An exposed sheet edge offers backbone hydrogen bonds, but a binder that takes them up must also accommodate the nonpolar and charged side chains nearby. This was the problem posed by the helicase C-terminal domain of the 3'-5' exonuclease DinG from Staphylococcus aureus, for which variants of a 65-residue minibinder were ranked. All structures and binding effects were predicted rather than measured, and could be mistaken.

Target sequence: NIDEYVASIVSYIIEYTTITSSKCLVLFTSYKMMHMVQDMLNELPEFEDYVVLTQQQNQNYKIVQQFNNFDKAILLGTSTFFEGFDFQANGIKCVMIAKLPFMNKHNAKYWLMDSEFTSTFKEYVLPDAVTRFRQGLGRLIRSENDRGIIVSFDDRLINSNYKNFFEQTLENYRQKKGDIQQFGKLLRQIQ

Starting binder, the initial parent sequence: MKPGDRIPDDNSKEDDEEIKKRWDALFASFYKKAKKEGRPRLLKTAQLLEKPFGSGAKIALKIPN

The edit R39H was predicted to be deleterious. In the loop between the binder's helices, Arg39 had hydrogen-bonded to the backbone of target Glu43, whereas histidine, probably too short, found no lasting partner. New contacts at the binder's N-terminus apparently did not compensate, and the parent sequence was kept.

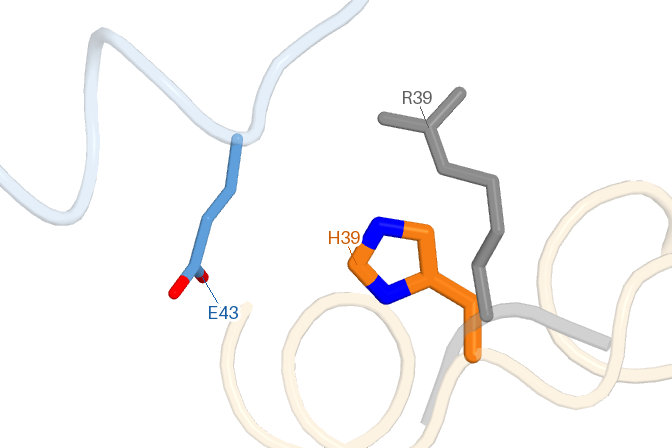
R39H beside target Glu43, with the old side chain gray, the new one orange and the target blue. Dashes in these pictures mark polar contacts in a single prediction; the description keeps to bonds found in a majority of the models.

The calculation strongly disfavored D16K/K58Q. Asp16 in the binder's first helix had formed a salt bridge with target Lys185, and Lys58 in its strand another with target Glu167. Both disappeared, although Gln58 kept the backbone pairing with target Ser152. Lost charge complementarity was a plausible cause, but neither edit was tested alone, and neither was retained.

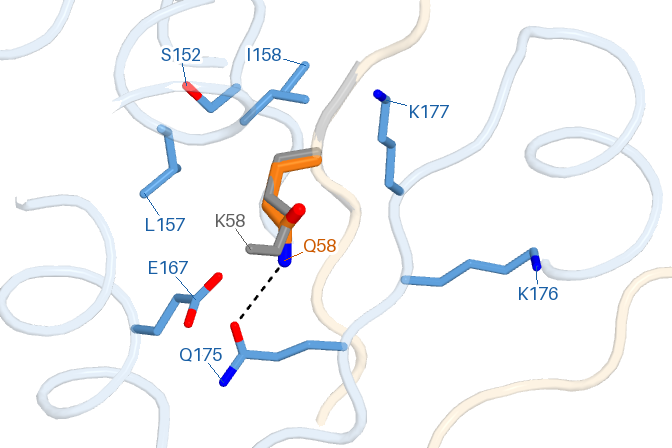
K58Q among target Ser152, Leu157, Ile158, Glu167 and Gln175.

L49F was predicted to be highly deleterious and was dropped. Leu49, in the binder's second helix, had nestled among target Ala7, Val10, Ser11, Ile14 and Leu44. The mutant could not be placed reliably, suggesting that this mostly nonpolar pocket lacked room for an aromatic ring.

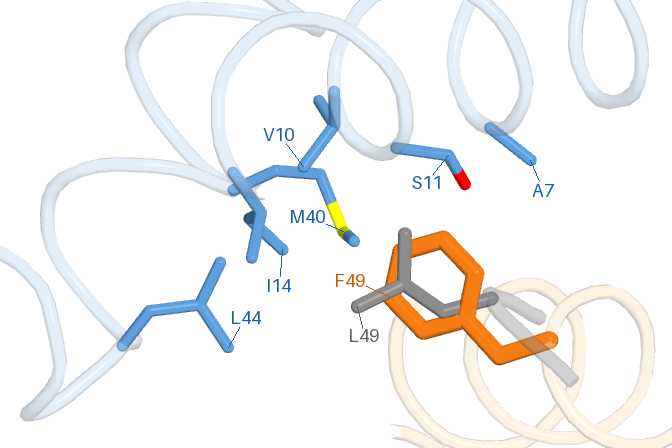
L49F amid target Ala7, Val10, Ser11, Ile14, Met40 and Leu44.

The L42I mutant was strongly disfavored, leaving the parent sequence unchanged. Leu42, in the binder's second helix, had only grazed target Glu43, Leu44 and Pro45, so contacts did not explain why the mutant lacked a dependable binding mode. Isoleucine branches at the beta carbon and may have disturbed the binder's own helix.

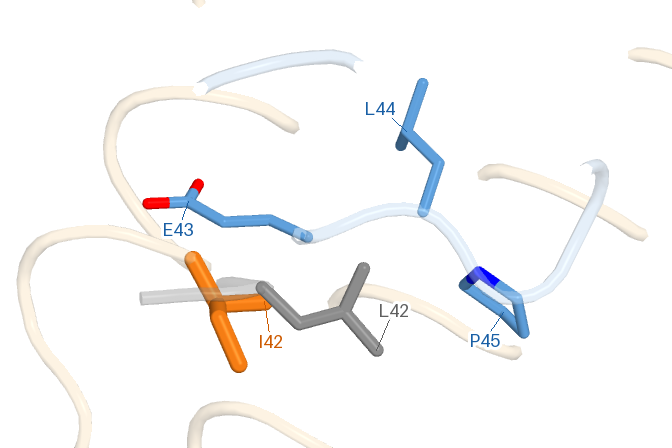
L42I near target Glu43, Leu44 and Pro45.

Together, D16T/R41F were predicted to be very deleterious and were discarded. Binder Asp16 had paired with target Lys185, and Arg41, in the binder's second helix, with target Glu43. Neither replacement carried a charge, but with the mutant's placement uncertain, the role of those salt bridges remained an inference.

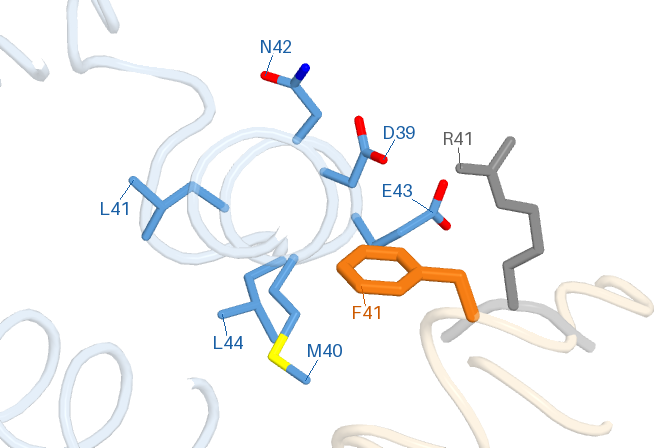
R41F laid onto the parent's pose, near target Met40, Glu43 and Leu44.

For L42V, the predicted effect was strongly deleterious, and the parent sequence stood. No convincing complex emerged, despite the marginal target contact of binder Leu42. Valine shares isoleucine's beta branching, which again hinted that leucine supported the binder's fold.

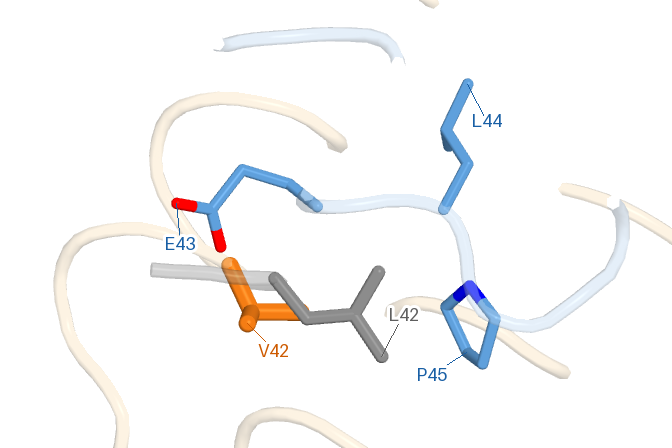
L42V near target Glu43, Leu44 and Pro45.

R22H/I59E was heavily disfavored by the calculation and set aside. Arg22 in the binder's first helix had bridged to target Glu15, while Ile59 in its strand lay against target Gly178, Phe183 and Leu186. The mutant's position was unresolved. Burying a carboxylate among nonpolar groups is costly, although losing the arginine could also have mattered.

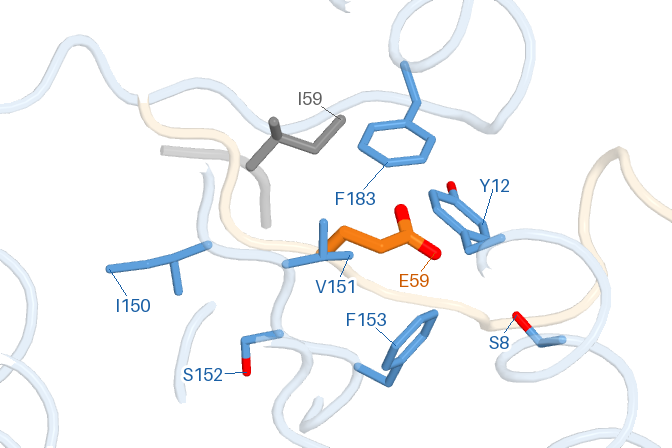
I59E laid onto the parent's pose, near target Tyr12, Val151, Phe153 and Phe183.

The mutant D9K/R41P was predicted to be severely deleterious and was not kept. Binder Asp9, in a loop, had paired with target Arg174, and binder Arg41 with target Glu43. No trustworthy arrangement replaced these contacts. Charge reversal, proline's inability to donate a backbone hydrogen bond, or both might have been responsible.

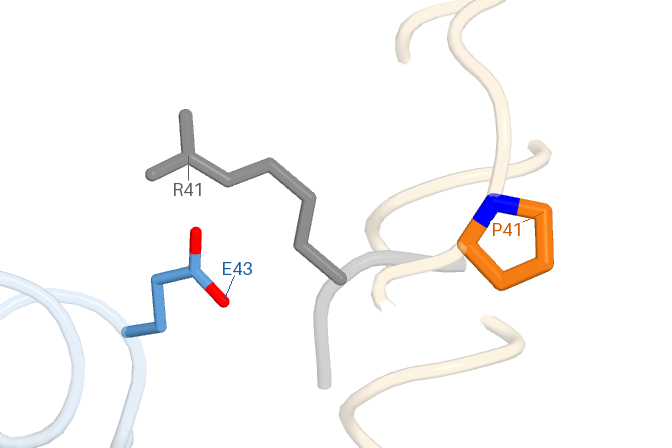
R41P beside target Glu43.

The calculation strongly disfavored I7V/L26I, so the parent sequence remained. Binder Ile7 had rested against target Ile190 from a loop, while Leu26 in the first helix merely brushed target Ile14 and Glu46. Such modest contacts did little to explain why the mutant could not be positioned reliably.

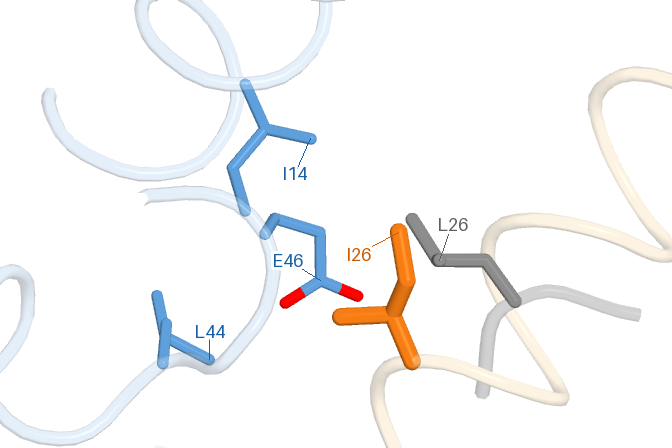
L26I near target Ile14, Leu44 and Glu46.

D16N/R41F was predicted to be highly deleterious and was rejected. Binder Asn16 still touched target Gln181, but the hydrogen bond to it and the salt bridge to target Lys185 were gone. Binder Phe41 lay against target Met36 instead of Glu43, which also lost its hydrogen bond from binder Arg39. Weakened polar contacts on either helix could have accounted for the result.

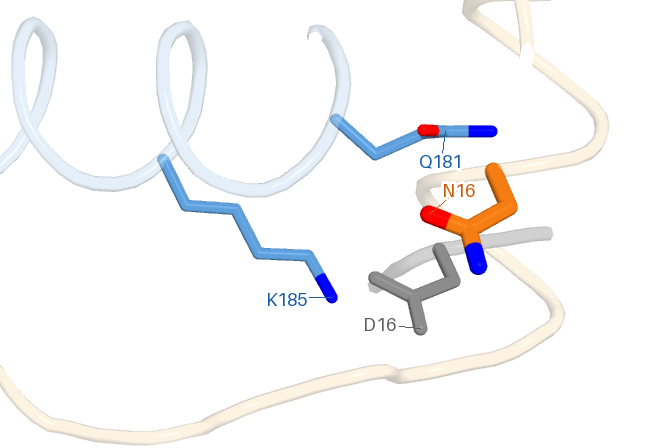
D16N beside target Gln181 and Lys185.

The pair R41M/A57G was strongly disfavored and went no further. Ala57, in the binder's strand, had contacted target Tyr12 and Phe153 while pairing with the backbone of target Gly178. Glycine removed a methyl group and probably loosened the strand, and methionine could not reproduce the salt bridge to target Glu43. The modelled complex was uncertain, and the two effects could not be separated.

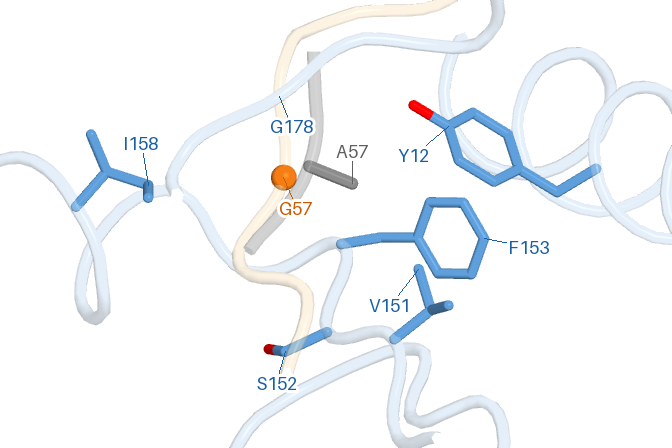
A57G among target Tyr12, Phe153 and Gly178.

A large deleterious effect was predicted for D16H/L42S, and the parent sequence was retained. The edits removed the binder carboxylate facing target Lys185 and the leucine suspected of supporting the fold. Either change might have explained the absence of a well-defined complex.

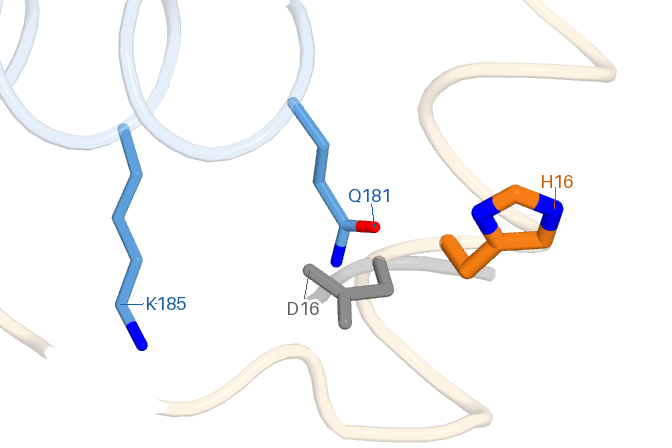
D16H beside target Gln181 and Lys185.

F30L was predicted to be beneficial, and this mutant became the parent sequence. In the binder's first helix, Phe30 had met the target loop of Leu44, Pro45 and Glu46. Leucine kept the two nonpolar contacts and gave up the one with glutamate, so a smaller hydrophobic side chain perhaps fitted this patch more comfortably.

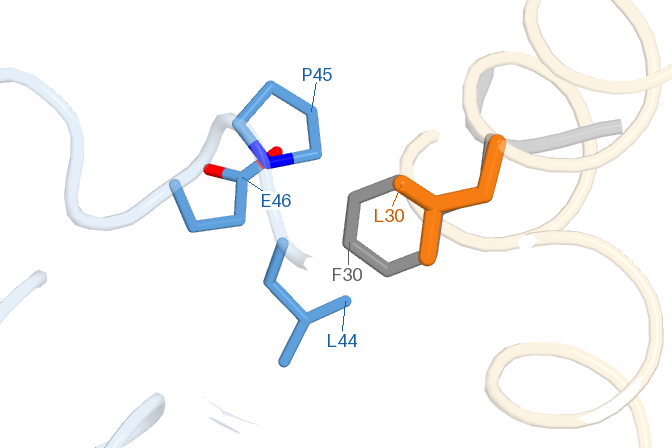
F30L against target Leu44, Pro45 and Glu46.

The calculation favored R41K/I63E, and both edits were carried forward. In the binder's tail, Ile63 had touched target Ile190, whereas Glu63 formed a salt bridge with target Arg147. Neighboring binder Lys62 gained hydrogen bonds to the backbones of target Glu144 and Asp146. Binder Lys41 stayed against target Glu43 without the former salt bridge, so that bridge appeared dispensable here. Better anchoring of the tail was a plausible explanation, though neither edit was isolated.

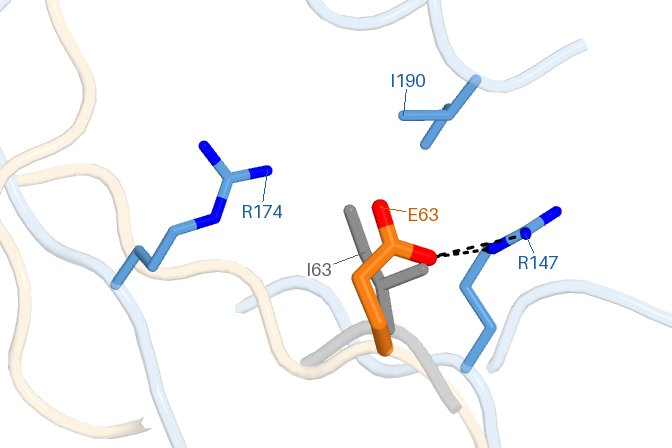
I63E among target Arg147, Arg174 and Ile190.

M1P/P52V was predicted to be beneficial and entered the parent sequence. At the binder's N-terminus, Pro1 kept methionine's contact with target Arg174 and added target Asn172. In the second helix, binder Val52 reached target Glu4 as well as Ala7, and adjacent Phe53 gained contact with target Gln181. Broader contact or the removal of a helical proline might have helped.

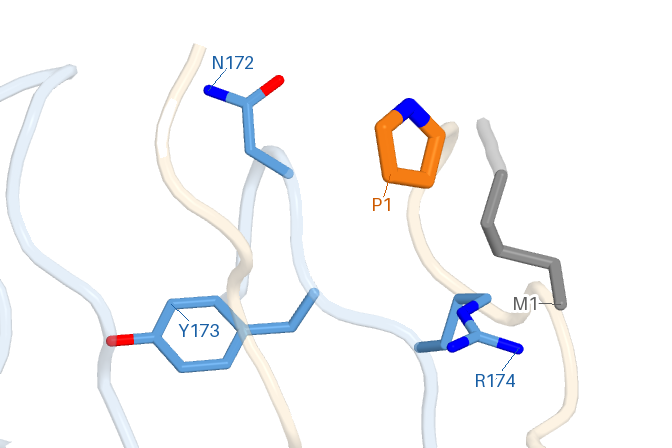
M1P, with the old binder laid onto the new pose, near target Asn172, Tyr173 and Arg174.

The mutant R6T/A60Q was disfavored by the calculation and was not adopted. Binder loop position 6 only skimmed the target before and after. In the strand, binder Gln60 preserved alanine's contacts with target Ile150 and Tyr173 and added Gln175, but binder Pro1, Pro3 and Asp10 lost contacts. These mixed changes gave no clear explanation.

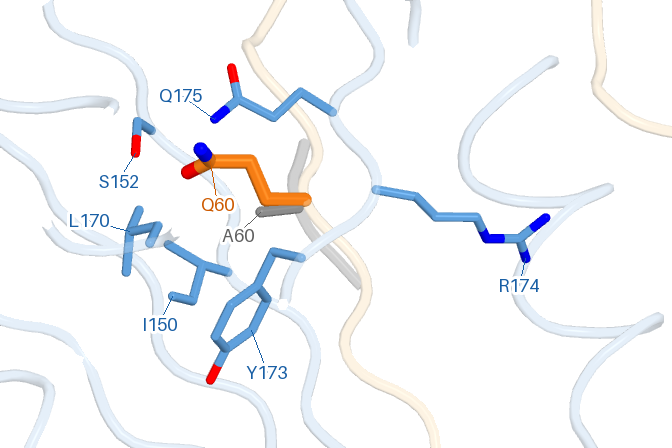
A60Q among target Ile150, Tyr173 and Gln175.

The best design thus carried M1P/F30L/R41K/P52V/I63E. It was strongly favored over the start, and its interface was predicted with confidence.

Final sequence: PKPGDRIPDDNSKEDDEEIKKRWDALFASLYKKAKKEGRPKLLKTAQLLEKVFGSGAKIALKEPN

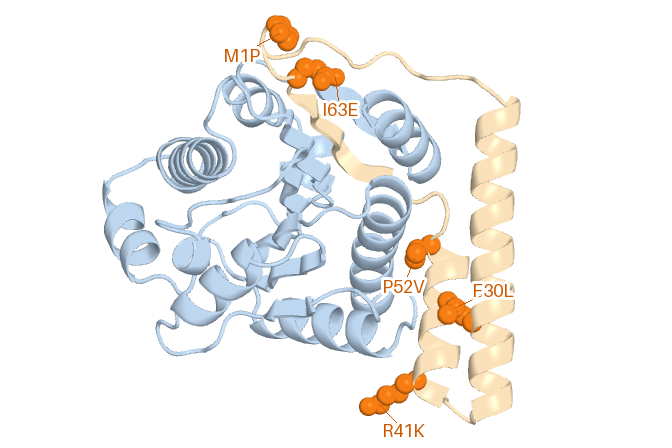
The whole final complex, with the target pale blue, the binder pale orange and side chains that differ from the start as orange spheres.

Overall, the predictions favored a binder whose residues 57 to 62 paired with the target's strands through the backbone, with a small Ala57, a hydrophobic Ile59 and a positive Lys58 facing target Glu167. On the binder's helices, Trp23 and Leu49 covered the surface around target Ile14, and leucine was preferred to phenylalanine at positions 30 and 49. The favored design also matched binder Asp16 to target Lys185, binder Arg22 to target Glu15 and binder Glu63 to target Arg147, and held target Glu43 with binder Arg39.

Single edits argued against histidine at binder position 39, an aromatic ring at 49 and beta branching at 42, even though that position scarcely met the target. Paired edits argued, less directly, against a charge at 59, glycine at 57, proline at 41 and loss of the carboxylate at 16.